A leucine in one of the target's loops sits at a busy spot, where residues from separate strands of a small binder converge on it. The target is a resolvase/invertase-type recombinase catalytic domain-containing protein from the TACK group of archaea, and the binder is a 63-residue minibinder.

Target sequence: MDKFMDTKVPLCFKRHKGENPYICPSFMESKGFEILSMKLKPAVAYLRVSTGEQTVENQRIAIEEWAHRNGYLVLRYYEDEAISGRVPALKRPGFRKLIEDAASLKPKPVATIVYELSRLGRNFYETLEAVRVLETLETPVISISPKESFLQSLDPSIRKLILAIFSWAAERERELLSQRTKEGMRRVKLEGRRVGRPRKPVDKKTVLRYLKKGLTMSAIAKIMGVSPKTIKRRLKEWDINPWEYRWKLSKT

Starting binder: MGKVYRIDLRINGYDITLYAEIKATTDDFLFVQVALEDKKGNFYPTNTKYAILKEYIVSMEEQ

Backbone model:
Amino acid sequence: MDKFMDTKVPLCFKRHKGENPYICPSFMESKGFEILSMKLKPAVAYLRVSTGEQTVENQRIAIEEWAHRNGYLVLRYYEDEAISGRVPALKRPGFRKLIEDAASLKPKPVATIVYELSRLGRNFYETLEAVRVLETLETPVISISPKESFLQSLDPSIRKLILAIFSWAAERERELLSQRTKEGMRRVKLEGRRVGRPRKPVDKKTVLRYLKKGLTMSAIAKIMGVSPKTIKRRLKEWDINPWEYRWKLSKT
Amino acid sequence: MGKVYRIDLRINGYDITLYAEIKATTDDFLFVQVALEDKKGNFYPTNTKYAILKEYIVSMEEQ
Repeated sequence: MDKFMDTKVPLCFKRHKGENPYICPSFMESKGFEILSMKLKPAVAYLRVSTGEQTVENQRIAIEEWAHRNGYLVLRYYEDEAISGRVPALKRPGFRKLIEDAASLKPKPVATIVYELSRLGRNFYETLEAVRVLETLETPVISISPKESFLQSLDPSIRKLILAIFSWAAERERELLSQRTKEGMRRVKLEGRRVGRPRKPVDKKTVLRYLKKGLTMSAIAKIMGVSPKTIKRRLKEWDINPWEYRWKLSKT
Repeated sequence: MGKVYRIDLRINGYDITLYAEIKATTDDFLFVQVALEDKKGNFYPTNTKYAILKEYIVSMEEQ
């Protein structure tokens, strides 16, 4: 049933040959209609909500209406519901699907629209990483949040330079944290070796025989399948100075 | 909200699908209000309204 036909559609202007049909501009404005065409900029949208947040529908409606007002056509919505911001963006099913599709969708999207930047990540590094991936795919992120609108006004060259600088800083911070974690785990591993690890049997007579032959403690450790520290500790427990023992051999 | 249709479009060689309530027609245009689908298959309206040139419409299916 066509309720709109109760209202006359005014005949405003003659068409020019070869042009698409049209409707009066004043009619379109008064009713809020826009002609659907490929002059609209194609985009994709990404949505994330955690358990207990408002429904994803609120974000969808806001994005759809913002896109309409700003000349974008949202081709597809990608969603991650009940997913914590702590989960890296690249591990989220919806975001991964967006990345896979960005190279193959027709028409090719020119932007990824989000409700706010925090939907991409919960910390600076995660957000920046996601932004960089989208820039690489030539679908730069657009946030519809008014407080983040300045991002859209930046000169593209300046935006790319800023992102490159922050990406270098973020990667350096991540590398330093990784080094500290590896050093901490290595320290715990060494401490665990000293405290709870069963001792390997080390024959005193064999160690002394190798010392007499002039082998280093490192060589003795290799032969006997233990660490050099183990050999050193055993010699100390036996009250044997390897330098004196080797030195006595050389006098004789 | 009235009946929601799945509208399949072909525009300049591109295939586009949208869901919408039909508000009016003219000889050349279909006037629609976009609806979005939730996970359960229910539709909810938006304030987005389009005039679609009928020659672009490949198919329409009531949901």

That leucine is Leu36. The binder's fifth strand makes backbone hydrogen bonds with it and with target Glu34, while other strands reach a glutamate-rich helix and the region near the target's N-terminus. All structures here are computer models, and all effects on binding are predicted from them rather than measured. Each step modifies the best design so far and is compared with it.

The first step is p.Tyr14Ser+p.Tyr56Leu. Binder Tyr14, on the second strand, rests against target Met38, Lys106 and Pro107, while Tyr56, in a loop, only grazes Leu36. Predicted binding is much weaker, and the pair is dropped. The variant has no reliable bound model. Losing the broad ring at position 14 is a plausible cause, though the two substitutions cannot be separated.

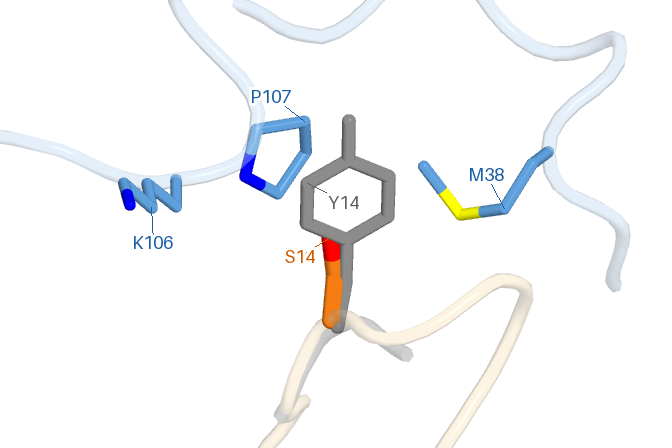
The p.Tyr14Ser substitution, overlaid on the earlier pose near Met38, Lys106 and Pro107, with the old side chain gray, the new one orange and target residues blue. These views use one predicted model apiece and draw its polar contacts as dashes; the description keeps to bonds found in a majority of the models.

Next comes p.Lys23Gln+p.Asp28Glu. Lys23, on the binder's second strand, brushes target Phe4 and Phe33, and the loop residue Asp28 lies against target Pro21. The prediction is essentially unchanged, so neither is kept. Gln23 settles against Phe33 while Glu28 eases away from Pro21, shifts that may cancel or simply matter little.

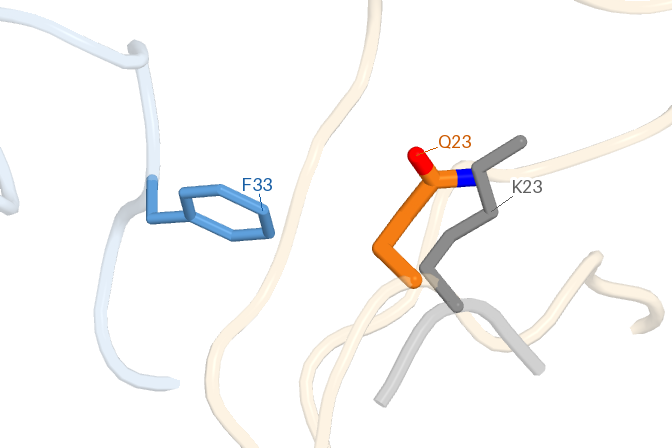
The p.Lys23Gln substitution beside target Phe33.

With p.Asn47Arg, the change falls on a binder loop residue that leans on target Glu65 and hydrogen-bonds to it through both backbone and side chain. The variant comes out level in the prediction and is set aside. Arginine retains the backbone bond and the packing, but loses the side-chain bond and forms no salt bridge. Opposite charges need suitable geometry as well as proximity.

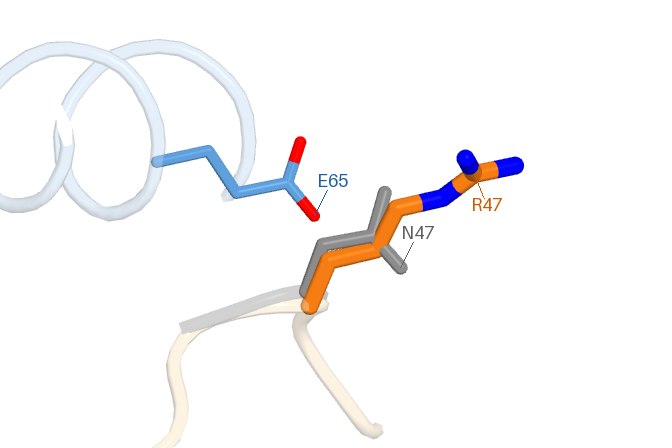
The p.Asn47Arg substitution beside target Glu65.

The step p.Glu37Ala shortens a third-strand residue whose backbone hydrogen-bonds to target Arg60. There is no clear predicted gain or loss, and Glu37 stays. Alanine hardly reaches Arg60, binder Tyr44 loses its hold on Arg60's polar group and on Ile61, and binder Ala51 leaves target Met28. These contacts appear to be dispensable.

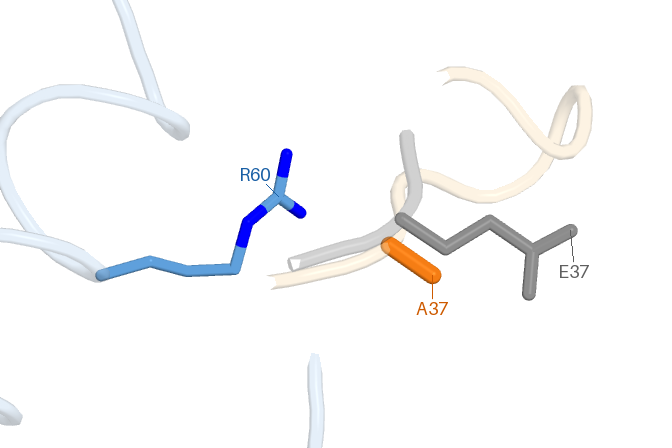
The p.Glu37Ala substitution near target Arg60.

On the same strand, p.Val34Arg replaces a valine that only skims Glu64 in the target's helix. This is predicted to strengthen binding, and it becomes the best design so far. Arg34 lies along Glu64, forms a salt bridge with it and hydrogen-bonds to the backbone of target Val74. Its length and positive tip probably let it satisfy polar partners that valine cannot. That seems to outweigh the packing lost between binder Asn47 and target Glu65, and between binder Tyr50 and target Leu40.

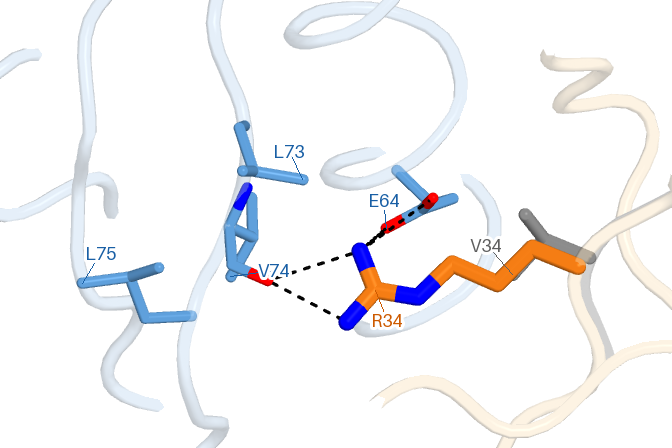
The p.Val34Arg substitution with target Glu64, Leu73, Val74 and Leu75.

Two tyrosines change in p.Tyr14Phe+p.Tyr44Leu. Binder Tyr14 covers target Met38, Lys106 and Pro107, while Tyr44, on the fourth strand, contacts Glu57, Arg60 and Ile61 and hydrogen-bonds to Arg60. The pair comes out ahead in the prediction, and both are carried forward. Phe14 keeps the same partners, suggesting that the ring matters more than the hydroxyl. Leu44 stays against Glu57 and Ile61 but lets go of Arg60. The contacts do not explain the gain, and neither substitution can take the credit alone.

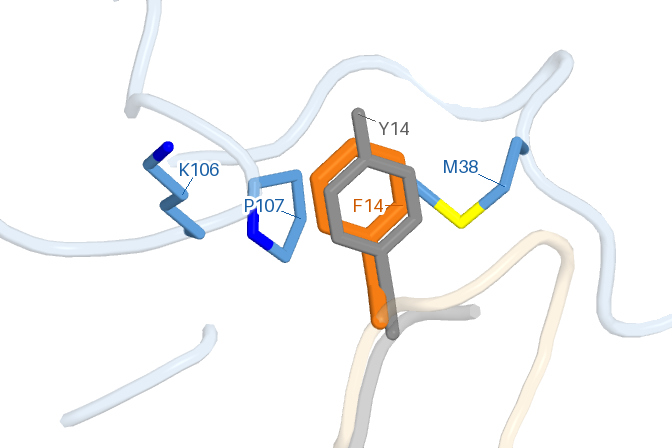
The p.Tyr14Phe substitution against target Met38, Lys106 and Pro107.

In p.Thr25Ser, a methyl group is removed from a second-strand residue that sits against target Phe4 and shares a backbone hydrogen bond with it. Predicted binding stays about the same, and threonine is retained. Serine makes only glancing contact with Met5 and Asp6. Meanwhile, binder Phe31 picks up target Phe27 and binder Phe29 loses target Tyr22, so this end of the interface may be able to rearrange at little cost.

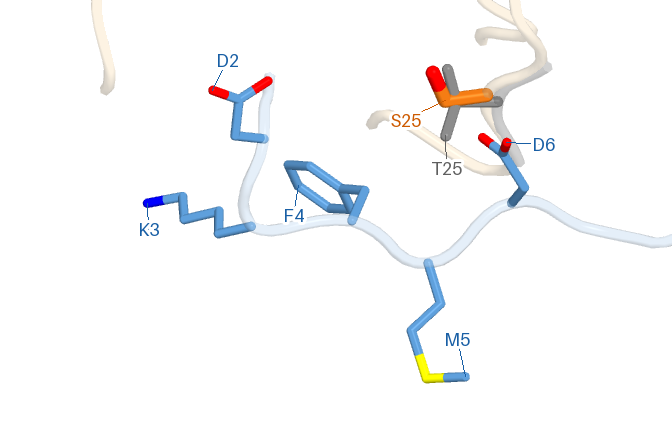
The p.Thr25Ser substitution alongside target residues Asp2 through Asp6.

Binder position 47 returns with p.Asn47Lys, at a point when the asparagine makes only faint contact with target Glu65. The prediction holds steady, and lysine is not adopted. It is just as loosely associated with Glu65, and binder Phe29 again slips off target Tyr22. As with arginine, the positive charge finds no firm pairing here.

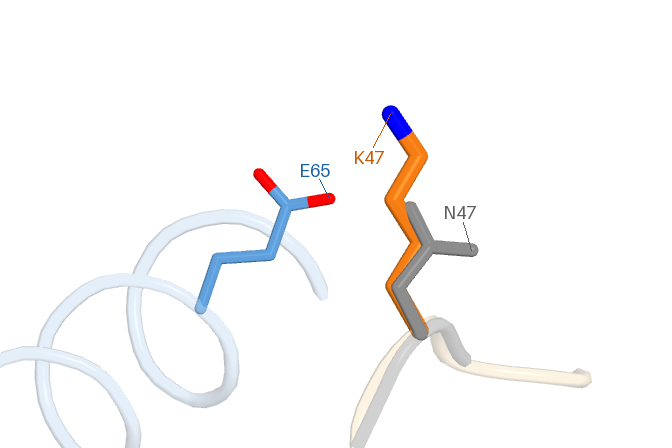
The p.Asn47Lys substitution near target Glu65.

The step p.Tyr50Gln alters the binder's fifth strand, where the tyrosine nestles among target Glu34, Leu36 and Leu73. The result is a large predicted loss, so Tyr50 remains. No dependable pose emerges for the variant. A flexible, polar glutamine probably cannot cover the leucines as an aromatic ring does, and the flanking binder residues, Lys49 and Ala51, make backbone bonds that may rely on that support.

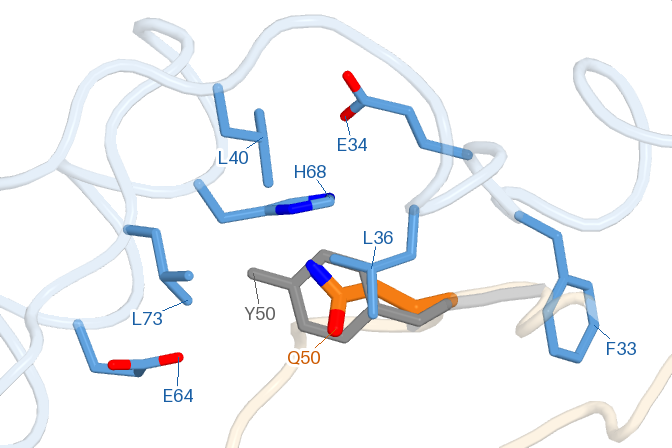
The p.Tyr50Gln substitution among target residues including Glu34, Leu36 and Leu73.

Now p.Asp28Glu is tried alone, lengthening a binder loop residue that sits at the fringe of target Asn20 and Pro21. It is predicted to leave binding much as it was, and is not kept. Glu28 has no consistent target partner, and binder Phe29 loses target Tyr22. The position seems too peripheral for the choice of acid to matter.

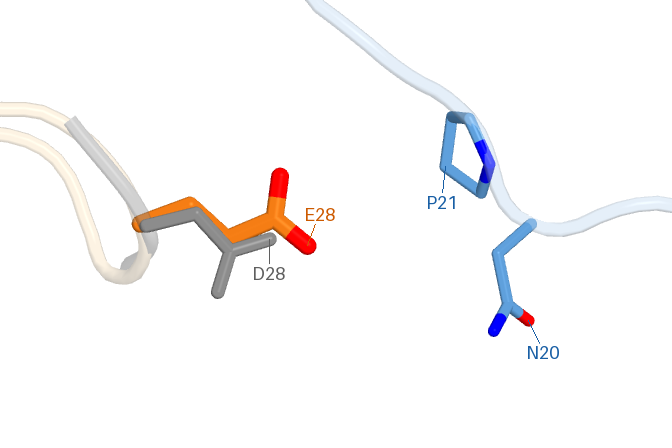
The p.Asp28Glu substitution near target Asn20 and Pro21.

Another loop changes with p.Lys39Arg, where the binder's lysine currently rests on target Glu79. Predicted binding is stronger, making this the best design so far. Arg39 packs against and forms salt bridges with both Glu79 and Glu81, and hydrogen-bonds to the Glu79 backbone, although binder Thr25 loses its packing on target Phe4. The charge is unchanged, so the likely advantage is shape: arginine's broad guanidinium group can serve several acceptors at once.

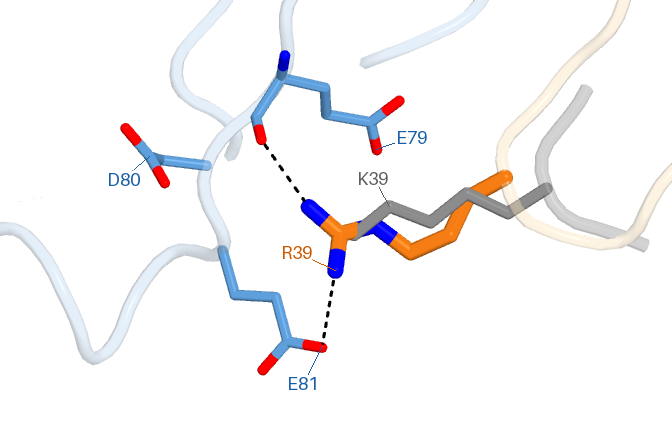
The p.Lys39Arg substitution beside target Glu79, Asp80 and Glu81.

The step p.Asp38His+p.Arg39Phe changes that arginine and its neighbor. Binder Asp38 lies close to the like-charged target Glu57, and Arg39 bridges Glu79 and Glu81. This variant falls far behind in the prediction and is discarded. Its bound position is too uncertain to read contacts from. Phenylalanine cannot make salt bridges, which could explain the loss, but histidine may also contribute. Whether removing the charge at position 38 would help remains open.

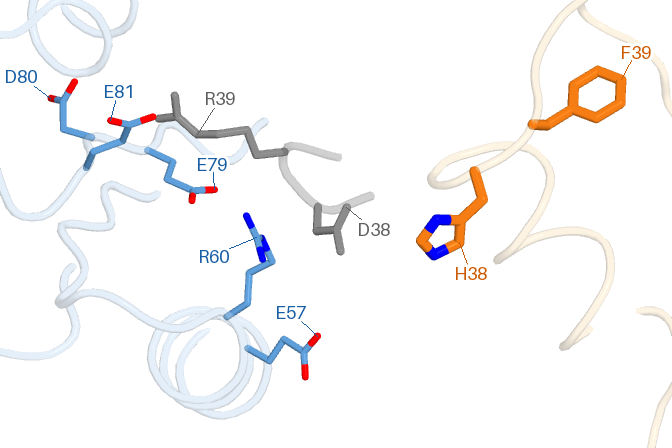
The p.Asp38His+p.Arg39Phe variant overlaid on the earlier pose, with target Glu57, Arg60, Glu79, Asp80 and Glu81.

Two earlier substitutions are combined in p.Thr25Ser+p.Asn47Lys. Binder Thr25 now leans on target Met5, and Asn47 remains at the edge of Glu65. Together they make no appreciable difference to predicted binding, and neither is retained. Ser25 brushes the target from Phe4 to Thr7, and Lys47 stays loose, consistent with neither position bearing much load.

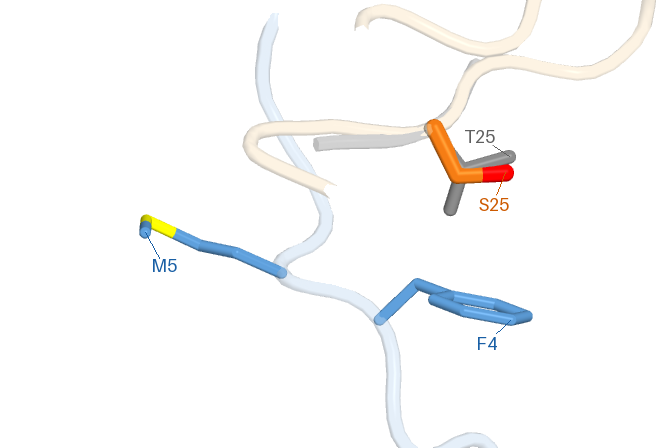
The p.Thr25Ser substitution near target Phe4 and Met5.

With p.Ala24Met, a long side chain replaces a second-strand alanine that sits against target Phe4. This is predicted to weaken binding sharply, and alanine stays. The models offer no convincing complex. There may be too little room for methionine, which could either push the target away or disturb the binder's own fold.

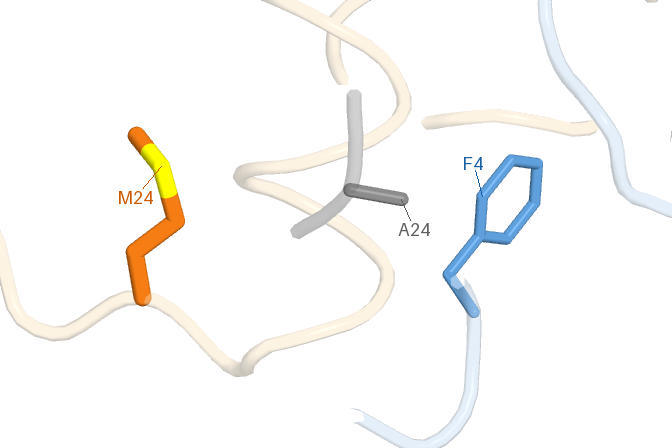
The p.Ala24Met substitution overlaid on the earlier pose beside target Phe4.

In p.Ile11Val+p.Asn47Lys, the first-strand Ile11, which contacts target Leu36 and Met38, is trimmed, and Asn47, still scarcely touching Glu65, is swapped again. The prediction shows no real change, so the pair is left out. Val11 keeps Met38, and binder Leu9 takes up contact with Leu36, perhaps compensating. Lys47 remains marginal, while binder Ile16 and Arg39 lose packing on target Leu73 and Glu81, respectively.

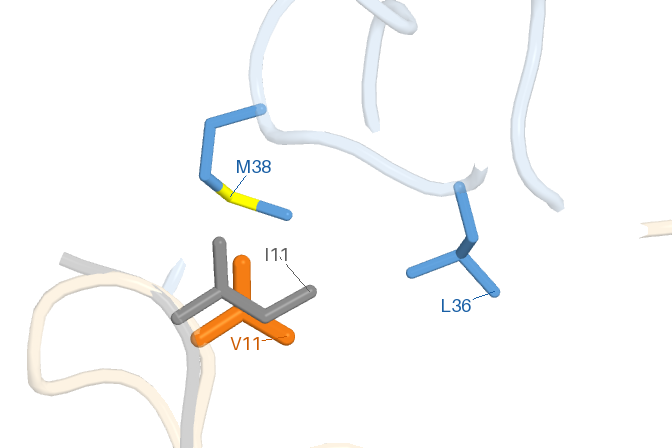
The p.Ile11Val substitution with target Leu36 and Met38.

The best design overall is therefore p.Tyr14Phe+p.Val34Arg+p.Lys39Arg+p.Tyr44Leu. Its modelled interface is confident, and its predicted binding is much stronger than that of the starting design.

Final binder: MGKVYRIDLRINGFDITLYAEIKATTDDFLFVQRALEDRKGNFLPTNTKYAILKEYIVSMEEQ

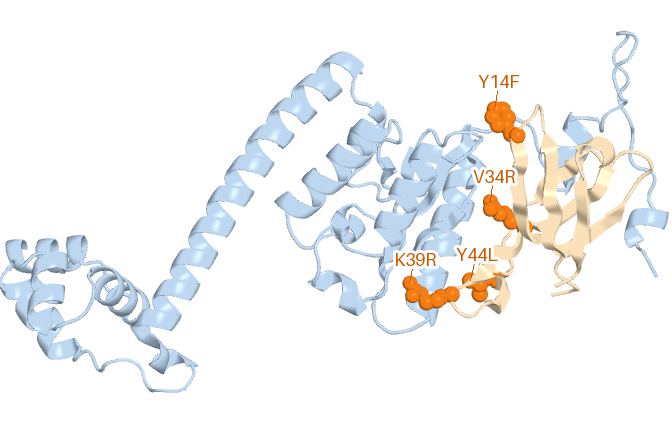
The final complex, with the target pale blue, the binder pale orange and the side chains that differ from the start as orange spheres.

For this target, the predictions favor a hydrophobic center anchored by backbone hydrogen bonds from binder Lys49 and Ala51 to target Glu34 and Leu36. They favor a ring at binder position 50, over Leu36 and Leu73, and apparently another at 14, over Met38, Lys106 and Pro107. Aliphatic residues at 11, 16 and 52 fill out this patch, and Phe29 and Phe31 lie against target Ile23 and nearby aromatics. On the acidic side, they favor arginine at 34 for Glu64 and at 39 for Glu79 and Glu81, with leucine acceptable at 44, at least alongside Phe14.

The models argue against bulk at binder position 24 and against trading the ring at 50 for a polar chain. Serine at 14 and phenylalanine at 39 are also suspect, though each was tried only with another substitution. Positions 23, 25, 28, 37 and 47 tolerate the changes tried but offer no predicted gain. Positive charge, in particular, is favored where the side chain actually reaches and pairs with the target's glutamates.